The target is a bacterial adenylate kinase, the enzyme that converts ATP and AMP into two molecules of ADP. The site spans several helices and neighboring loops, mixing nonpolar side chains with many charged ones.

Target sequence: MNVILFGPPGVGKGTQGEKLAGETGIKHLAMGDILRTAVREATDAGIAARAYMDAGKLVPDELVVAMIEDSIIEDLSQNFLLDGFPRNVAQAEALNQMLSRHGLSIGRTVFMDAPEDSLLERLSGRLICKACGFGFHRQYSPPSKSGICDRCGGELYQRDDDREDVIAHRLEVYKEQTAPLLDYYRHKAGFRMIDASGEMETVYAALKEAVEG

The starting design is a helical minibinder of 93 residues: PSLLFRLAESVLLKYDHADEMIELLSEAVRTGERSAYGRLIYFIFLENDSETAESIFTSIDGLFRRNEDEFTDEDRENYALFQEVSGIFMQYL

Predicted complex (target, then binder):
């Protein structure tokens, strides 16, 4: 079954998609990786896309869909999980037209939902060791000594993009961009919404159930 | 150097390829041209994984928003270009 995955920033969407792919054999198609690969391999679509990107312009949806198509037709029998595309209704319609040409369709659209306050609290309390990268949380898994990594003794820091005002803005942008897509998909077969506010393992179980059930 | 440049530079210094990103930033701020922002943002996107690129874009935007009351008119014009171009690449992350 072919899947599209949506989720707010900081929910672990990419990690969840990779975990699902590793357990089920579904092909994880992360749009950023698809675009980088096409550019680096200098495919026809990648060469054309680079010209737009160098100019600071949006890559036309037809080129993006062509890159997705190239990845899918490598093995038409393999199901895929699409991550990072579509991001608007026009892209969704272009994707559907391409899939229809190959006798394919999307069987599930999974929206990961979480209360803003839950995401703000989770992300704004993260602390990262500069030396070893080990993660702490100010409330849920604090270090033994303030500012010091329990694992290696290194200095802990808060990432600039984990500040509450930055996170709140990212969530606002996400909600604005997602609202039309949510309306587009909520009335179609295979729409699923899952609670992404829980622990990673609980969210994964919900994702797997949404995809398989 | 402008306030906008100093804020963006402070983020870029924390990452690999900082010298090259800062050179591209300098050209973008100096010219105020969309294509110069295109080259900067494209380099950040291509030379980093998606999580890192997103972190760079959102950290810079956050600093700009927090300090935007102190921006000159030129800083505001550059901020608008940065937002527009980085917003395009964020669609692929």

All structures and binding outcomes described here come from computation, and none has been measured.

At the start, binder helices 3 and 5 lie against the target's Gly32 to Val59 stretch. Helix 4 runs along target Arg159 to Arg170, and Lys14 of helix 1 reaches the same region. Each variant is made from the baseline, the best design up to that point.

R34K/S50A/L93V is predicted to weaken binding. Binder Arg34 gives up its hydrogen bond to the backbone of target Gly56, and Ala50 lacks the hydroxyl that bonded to target Arg36. A new backbone hydrogen bond from Val93 to target Arg87 apparently does not compensate.

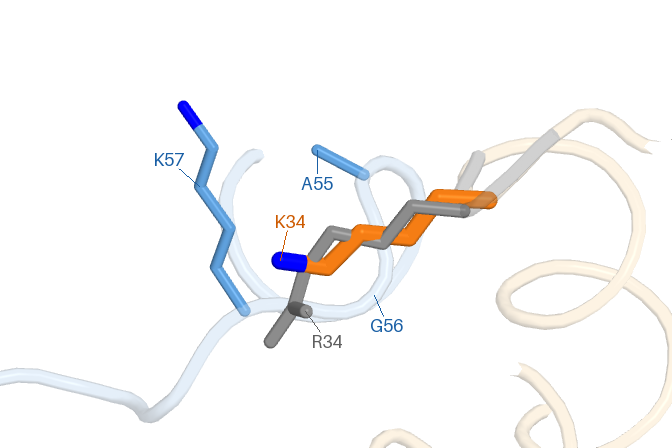
R34K near target Ala55, Gly56 and Lys57, with the old side chain gray, the new one orange and target residues blue. The close-ups each come from a single predicted structure, whose polar contacts are dashed; the description keeps to bonds found in a majority of the models.

With S35R/N48G/F89I, predicted binding is essentially unchanged, so the baseline stays. Arg35 settles against target Ala55, while Gly48 loses the backbone hydrogen bond to target Arg36 and Ile89 no longer reaches target Met53. Nearby contacts also rearrange, and gains and losses may cancel.

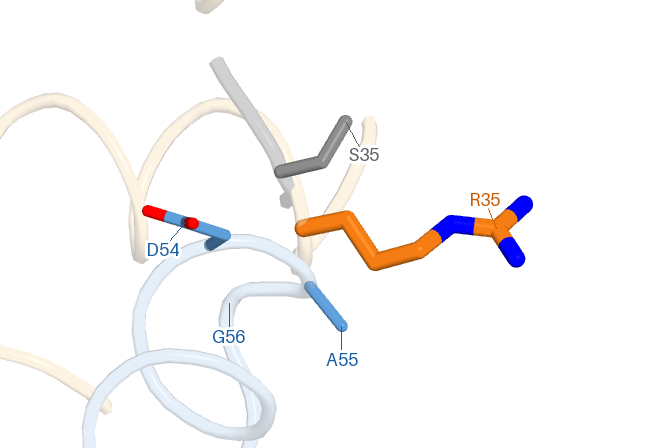
S35R beside target Asp54, Ala55 and Gly56.

Computed binding goes down for E54D/R66E/Q91A. The shorter acid at binder position 54 loses its salt bridge to target Arg170, and reversing the charge at 66 removes the one to target Asp165. These losses plausibly outweigh a new backbone hydrogen bond from Ala91 to target Arg87.

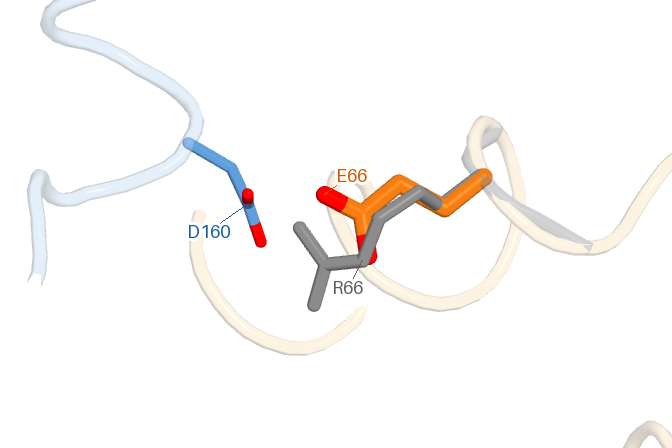
R66E with target Asp160, the old binder overlaid on the new pose.

K14W/F45W/R65T is computed to be strongly unfavorable. Trp14 trades a salt bridge with target Asp160 for contact with target Lys130, Tyr157 and Arg159. Trp45 lacks the phenylalanine's contact with target Gly32, and Thr65 loses the hydrogen bond to target His169. With all three changing together, the cost cannot be assigned to one.

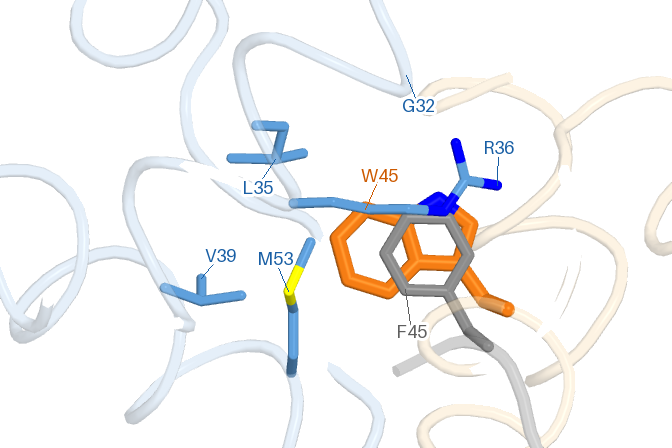
F45W among target Gly32, Leu35, Arg36, Val39 and Met53.

Predicted affinity is much lower with K14G/Y92W. Glycine has no side chain to pair with target Asp160. Trp92 finds nonpolar partners in target Met31, Leu35 and Val64, but the tyrosine's hydrogen bonds to the target backbone at Gly32 and Val59 disappear. Glycine may also loosen helix 1.

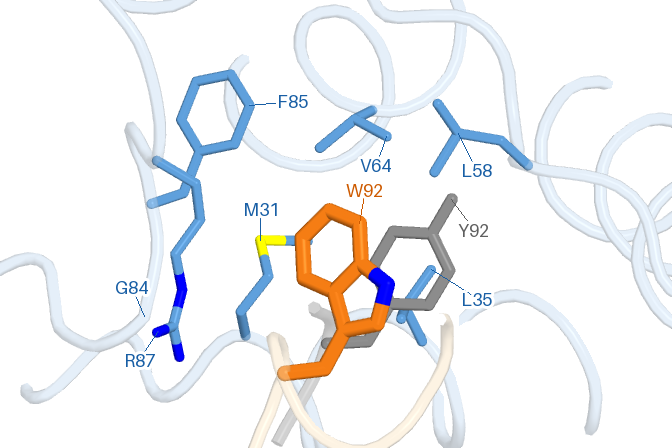
Y92W with target residues including Met31, Leu35, Leu58 and Val64.

N48F/F89M is predicted to strengthen binding and becomes the baseline. Phe48 keeps the backbone hydrogen bond to target Arg36, while Met89 only grazes target Met53, where the phenylalanine had rested. Binder Leu46 shifts its packing from target Arg40 to Val39. These small changes do not clearly explain the gain.

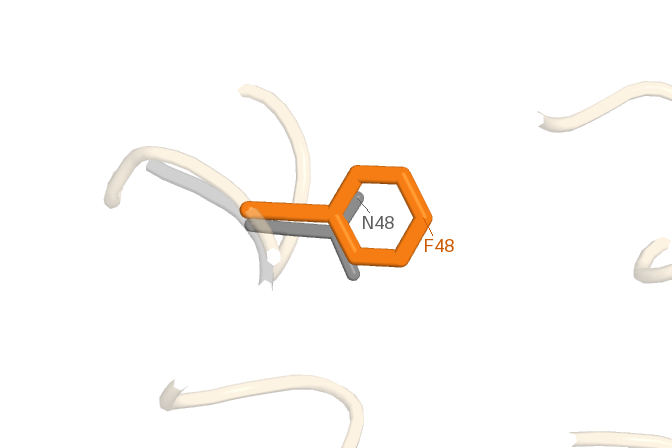
N48F, with no target residue near enough to be drawn.

F45E/L93Q sharply reduces predicted binding. Glu45 retains the backbone hydrogen bond to target Arg36 but loses all the ring's packing against target Gly32, Leu35, Arg36 and Met53. The binder shifts, and its salt bridges to target Arg159 and Arg170 break. Position 93 makes little contact either way, so a charge in a largely nonpolar niche is the likelier cause.

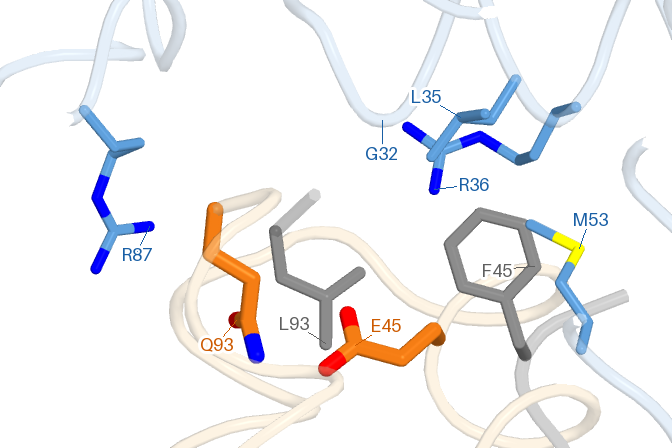
F45E and L93Q with target Gly32, Leu35, Arg36, Met53 and Arg87.

For R39M/D49R/E54M, computed binding goes down steeply. Met54 cannot form the salt bridge to target Arg170, while binder positions 39 and 49 had only glancing contacts to begin with. The pose moves, separating binder Lys14 from target Asp160 and binder Glu51 from target Arg159. This wider disruption may matter more than any single contact.

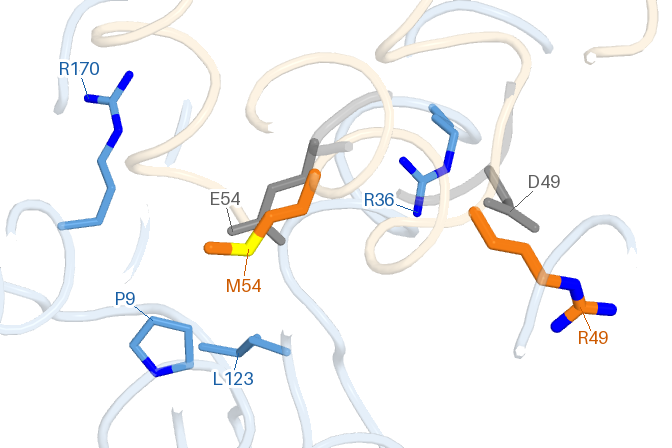
E54M and D49R with target Pro9, Arg36, Leu123 and Arg170.

V11L/R39K/E54D is computed to be unfavorable. Leu11 gains contact with target Asp160, Lys39 stays peripheral, and binder Asp54 holds the salt bridge to target Arg170 this time. Helix 4 exchanges one hydrogen bond for another, leaving no obvious explanation in the contacts.

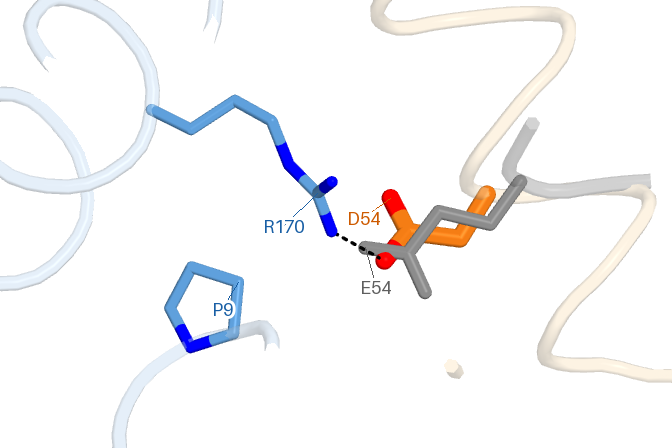
E54D beside target Pro9 and Arg170.

Predicted affinity is higher with Y42R/E54R/E68A, and all three edits enter the baseline. Arg42 still lies against target Met53 and adds a salt bridge to target Asp54, a plausible source of the gain despite nearby target Arg50. Binder Arg54 gives up its salt bridge and rests against target Arg170, close to target Arg159, so this combination tolerates neighboring positive charges. Position 68 has no lasting contact before or after. No variant separates the three edits.

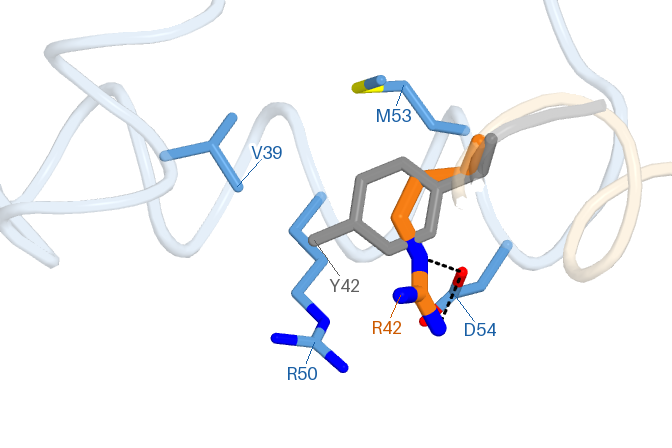
Y42R among target Val39, Arg50, Met53 and Asp54.

K14E/R54E/Y92L lowers predicted affinity. Glu54 restores the salt bridge to target Arg170, but Glu14 loses the one to target Asp160, whose charge it now shares. Leu92 keeps the backbone hydrogen bond to target Gly32 and contacts target Leu35 and Val59, while losing Met31 and Val64. The restored pair does not rescue the combination.

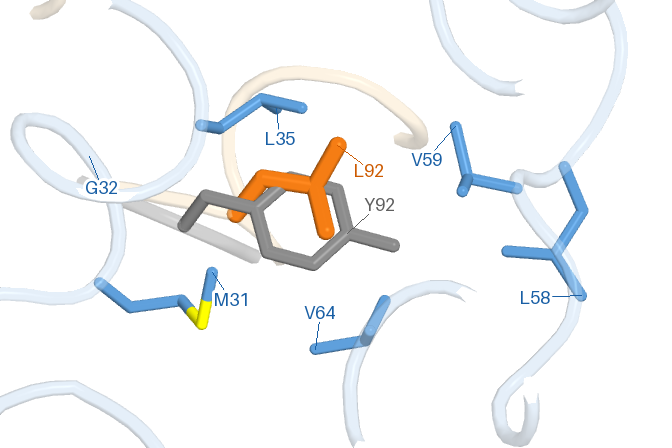
Y92L with target Met31, Gly32, Leu35, Leu58, Val59 and Val64.

Predicted binding is reduced by F45W/F48Y/S55M. Trp45 reaches target Val39 but leaves Gly32, and binder Tyr92 loses its backbone hydrogen bond to that glycine, suggesting that the larger ring fits differently. Tyr48 drops the backbone bond to target Arg36, and Met55 replaces a hydrogen bond to target Asp161 with packing.

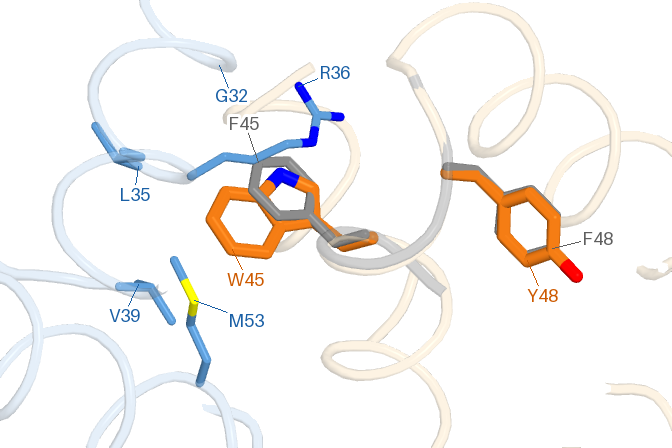
F45W and F48Y with target Gly32, Leu35, Arg36, Val39 and Met53.

F45K/L46R/D61Q is predicted to weaken binding greatly. The model cannot place this variant reliably, so its contacts are unknown. In the baseline, Phe45 and Leu46 cover target Leu35, Val39 and Met53, whereas Asp61 only brushes target His169. Two positive charges probably suit that nonpolar patch poorly, especially beside target Arg36 and Arg40.

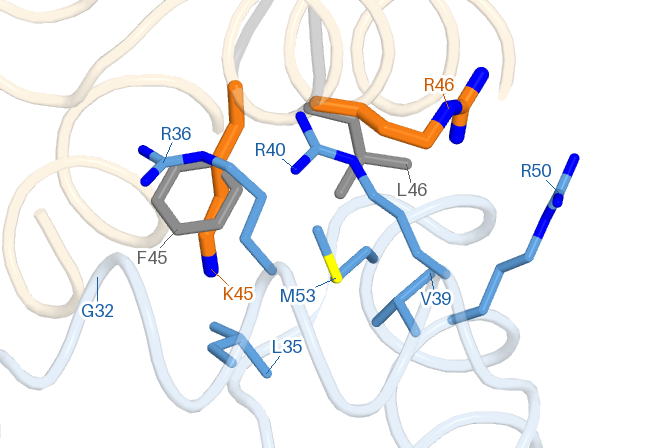
L46R and F45K laid onto the earlier design's pose, near target Leu35, Arg36, Val39, Arg40 and Met53.

Computed binding falls a long way with L46A/E51L. Ala46 keeps the backbone hydrogen bond to target Arg40 but is too short to pack against target Arg36 and Val39. Leu51 forfeits salt bridges to target Arg126 and Arg159. Either loss, or both, could account for the drop.

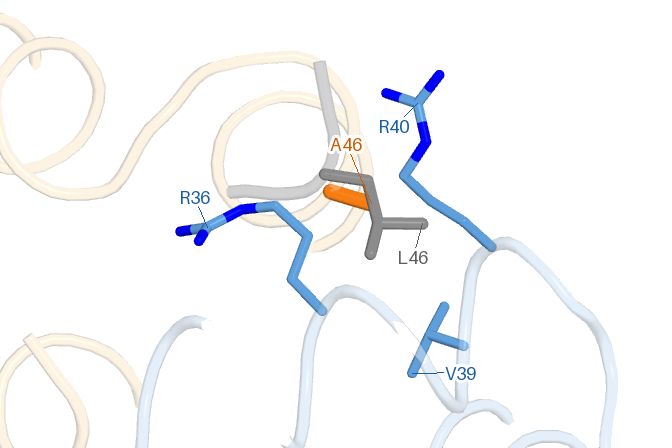
L46A beside target Arg36, Val39 and Arg40.

R54Y/R65H/I88F leaves predicted binding about where it was and is not carried forward. Tyr54 lies against target Arg170 without the like-charge pairing. His65 loses contact with target His169, while Phe88 adds target Gly56 to its contacts with Lys57 and Leu58. These positions may be tolerant, or their effects may offset each other.

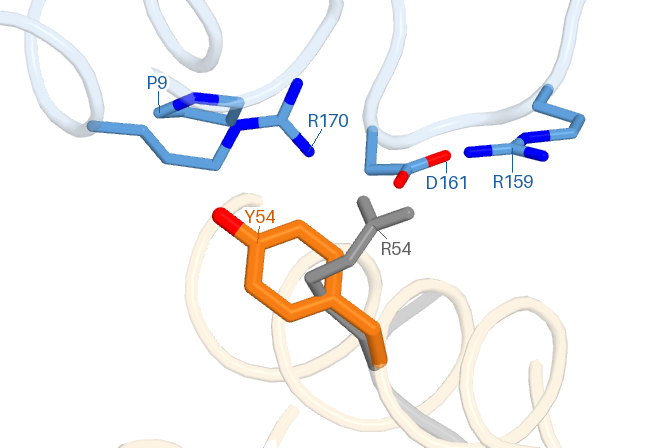
R54Y with target Pro9, Arg159, Asp161 and Arg170.

The computed effect of R34M/F45W/M89A is unfavorable. Met34 cannot make the arginine's hydrogen bond to the backbone of target Gly56, and Ala89 scarcely reaches target Met53, which Met89 contacts in this baseline. Trp45 again exchanges target Gly32 for Val39, and here also loses its backbone bond to target Arg36.

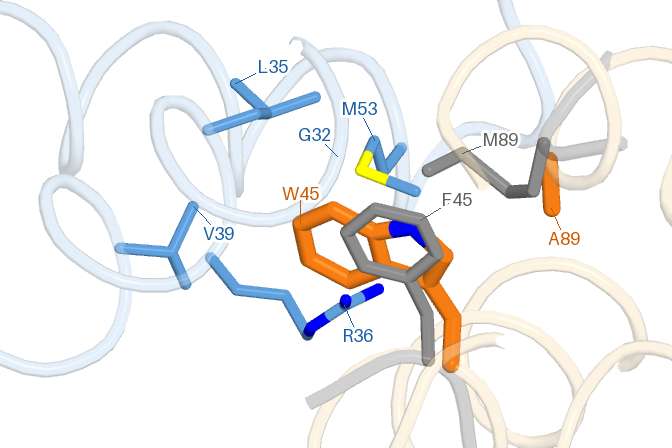
F45W and M89A with target Gly32, Leu35, Arg36, Val39 and Met53.

S59H/Q91W/L93F gives much lower predicted affinity. His59 bonds to target Asp160 where the serine bonded to the backbone of Asp161. Trp91 adds packing against target Leu58 and Arg87, and Phe93 gains a backbone hydrogen bond to that arginine. Packing against target Met31, Arg163 and His169 is lost elsewhere, but the contacts do not explain so large a drop.

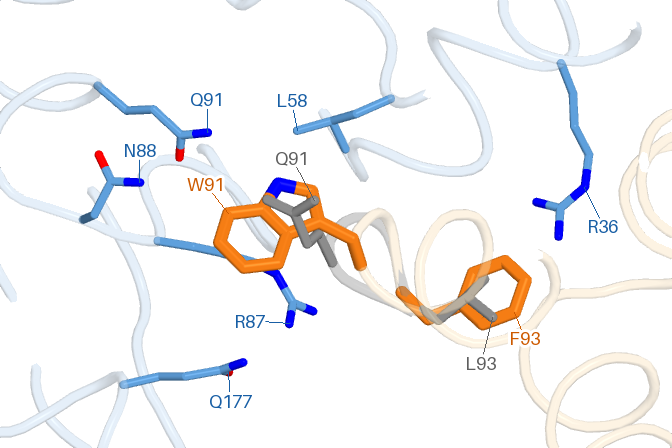
Binder edits Q91W and L93F with target Arg36, Leu58, Arg87, Asn88, Gln91 and Gln177.

The best design overall carries Y42R/N48F/E54R/E68A/F89M. Its predicted binding is much improved over the start, and its interface is modelled with confidence.

Final sequence: PSLLFRLAESVLLKYDHADEMIELLSEAVRTGERSAYGRLIRFIFLEFDSETARSIFTSIDGLFRRNADEFTDEDRENYALFQEVSGIMMQYL

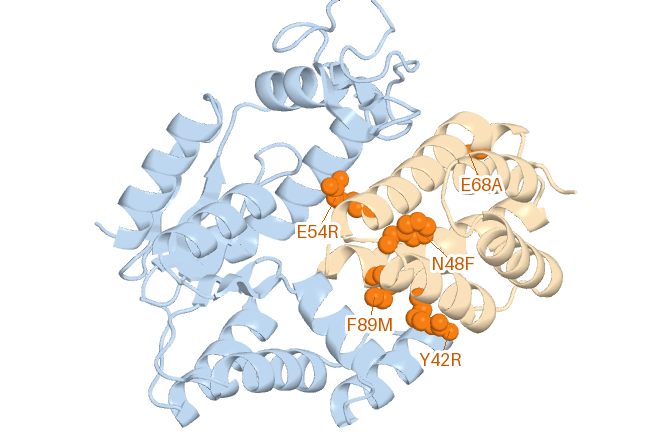
The final complex, with the target pale blue, the binder pale orange and side chains that differ from the start shown as orange spheres.

The predictions favor a nonpolar center surrounded by polar and charged contacts, though every variant combines edits, so each preference is an inference. At the center, they favor phenylalanine at binder position 45, against target Gly32, Leu35, Arg36 and Met53, and leucine at 46, against target Arg36 and Val39. Tyrosine at 92 completes this patch on target Met31, Leu35 and Val64.

Around the center, they favor binder Lys14 paired with target Asp160, Arg42 with target Asp54, Glu51 with target Arg126 and Arg159, and Arg66 with target Asp165. The hydrogen bonds of binder Arg34, Ser50, Ser55 and Ser59 also look worth keeping, as does the Phe48 and Met89 combination. Position 54 need not be acidic, since arginine and tyrosine are both accommodated against target Arg170.

The edits to avoid are those seen only in variants with lower predicted affinity, chiefly a charge or tryptophan at 45, alanine or arginine at 46, replacement of Lys14, Glu51 or Tyr92, and added bulk at 59, 91 and 93 together.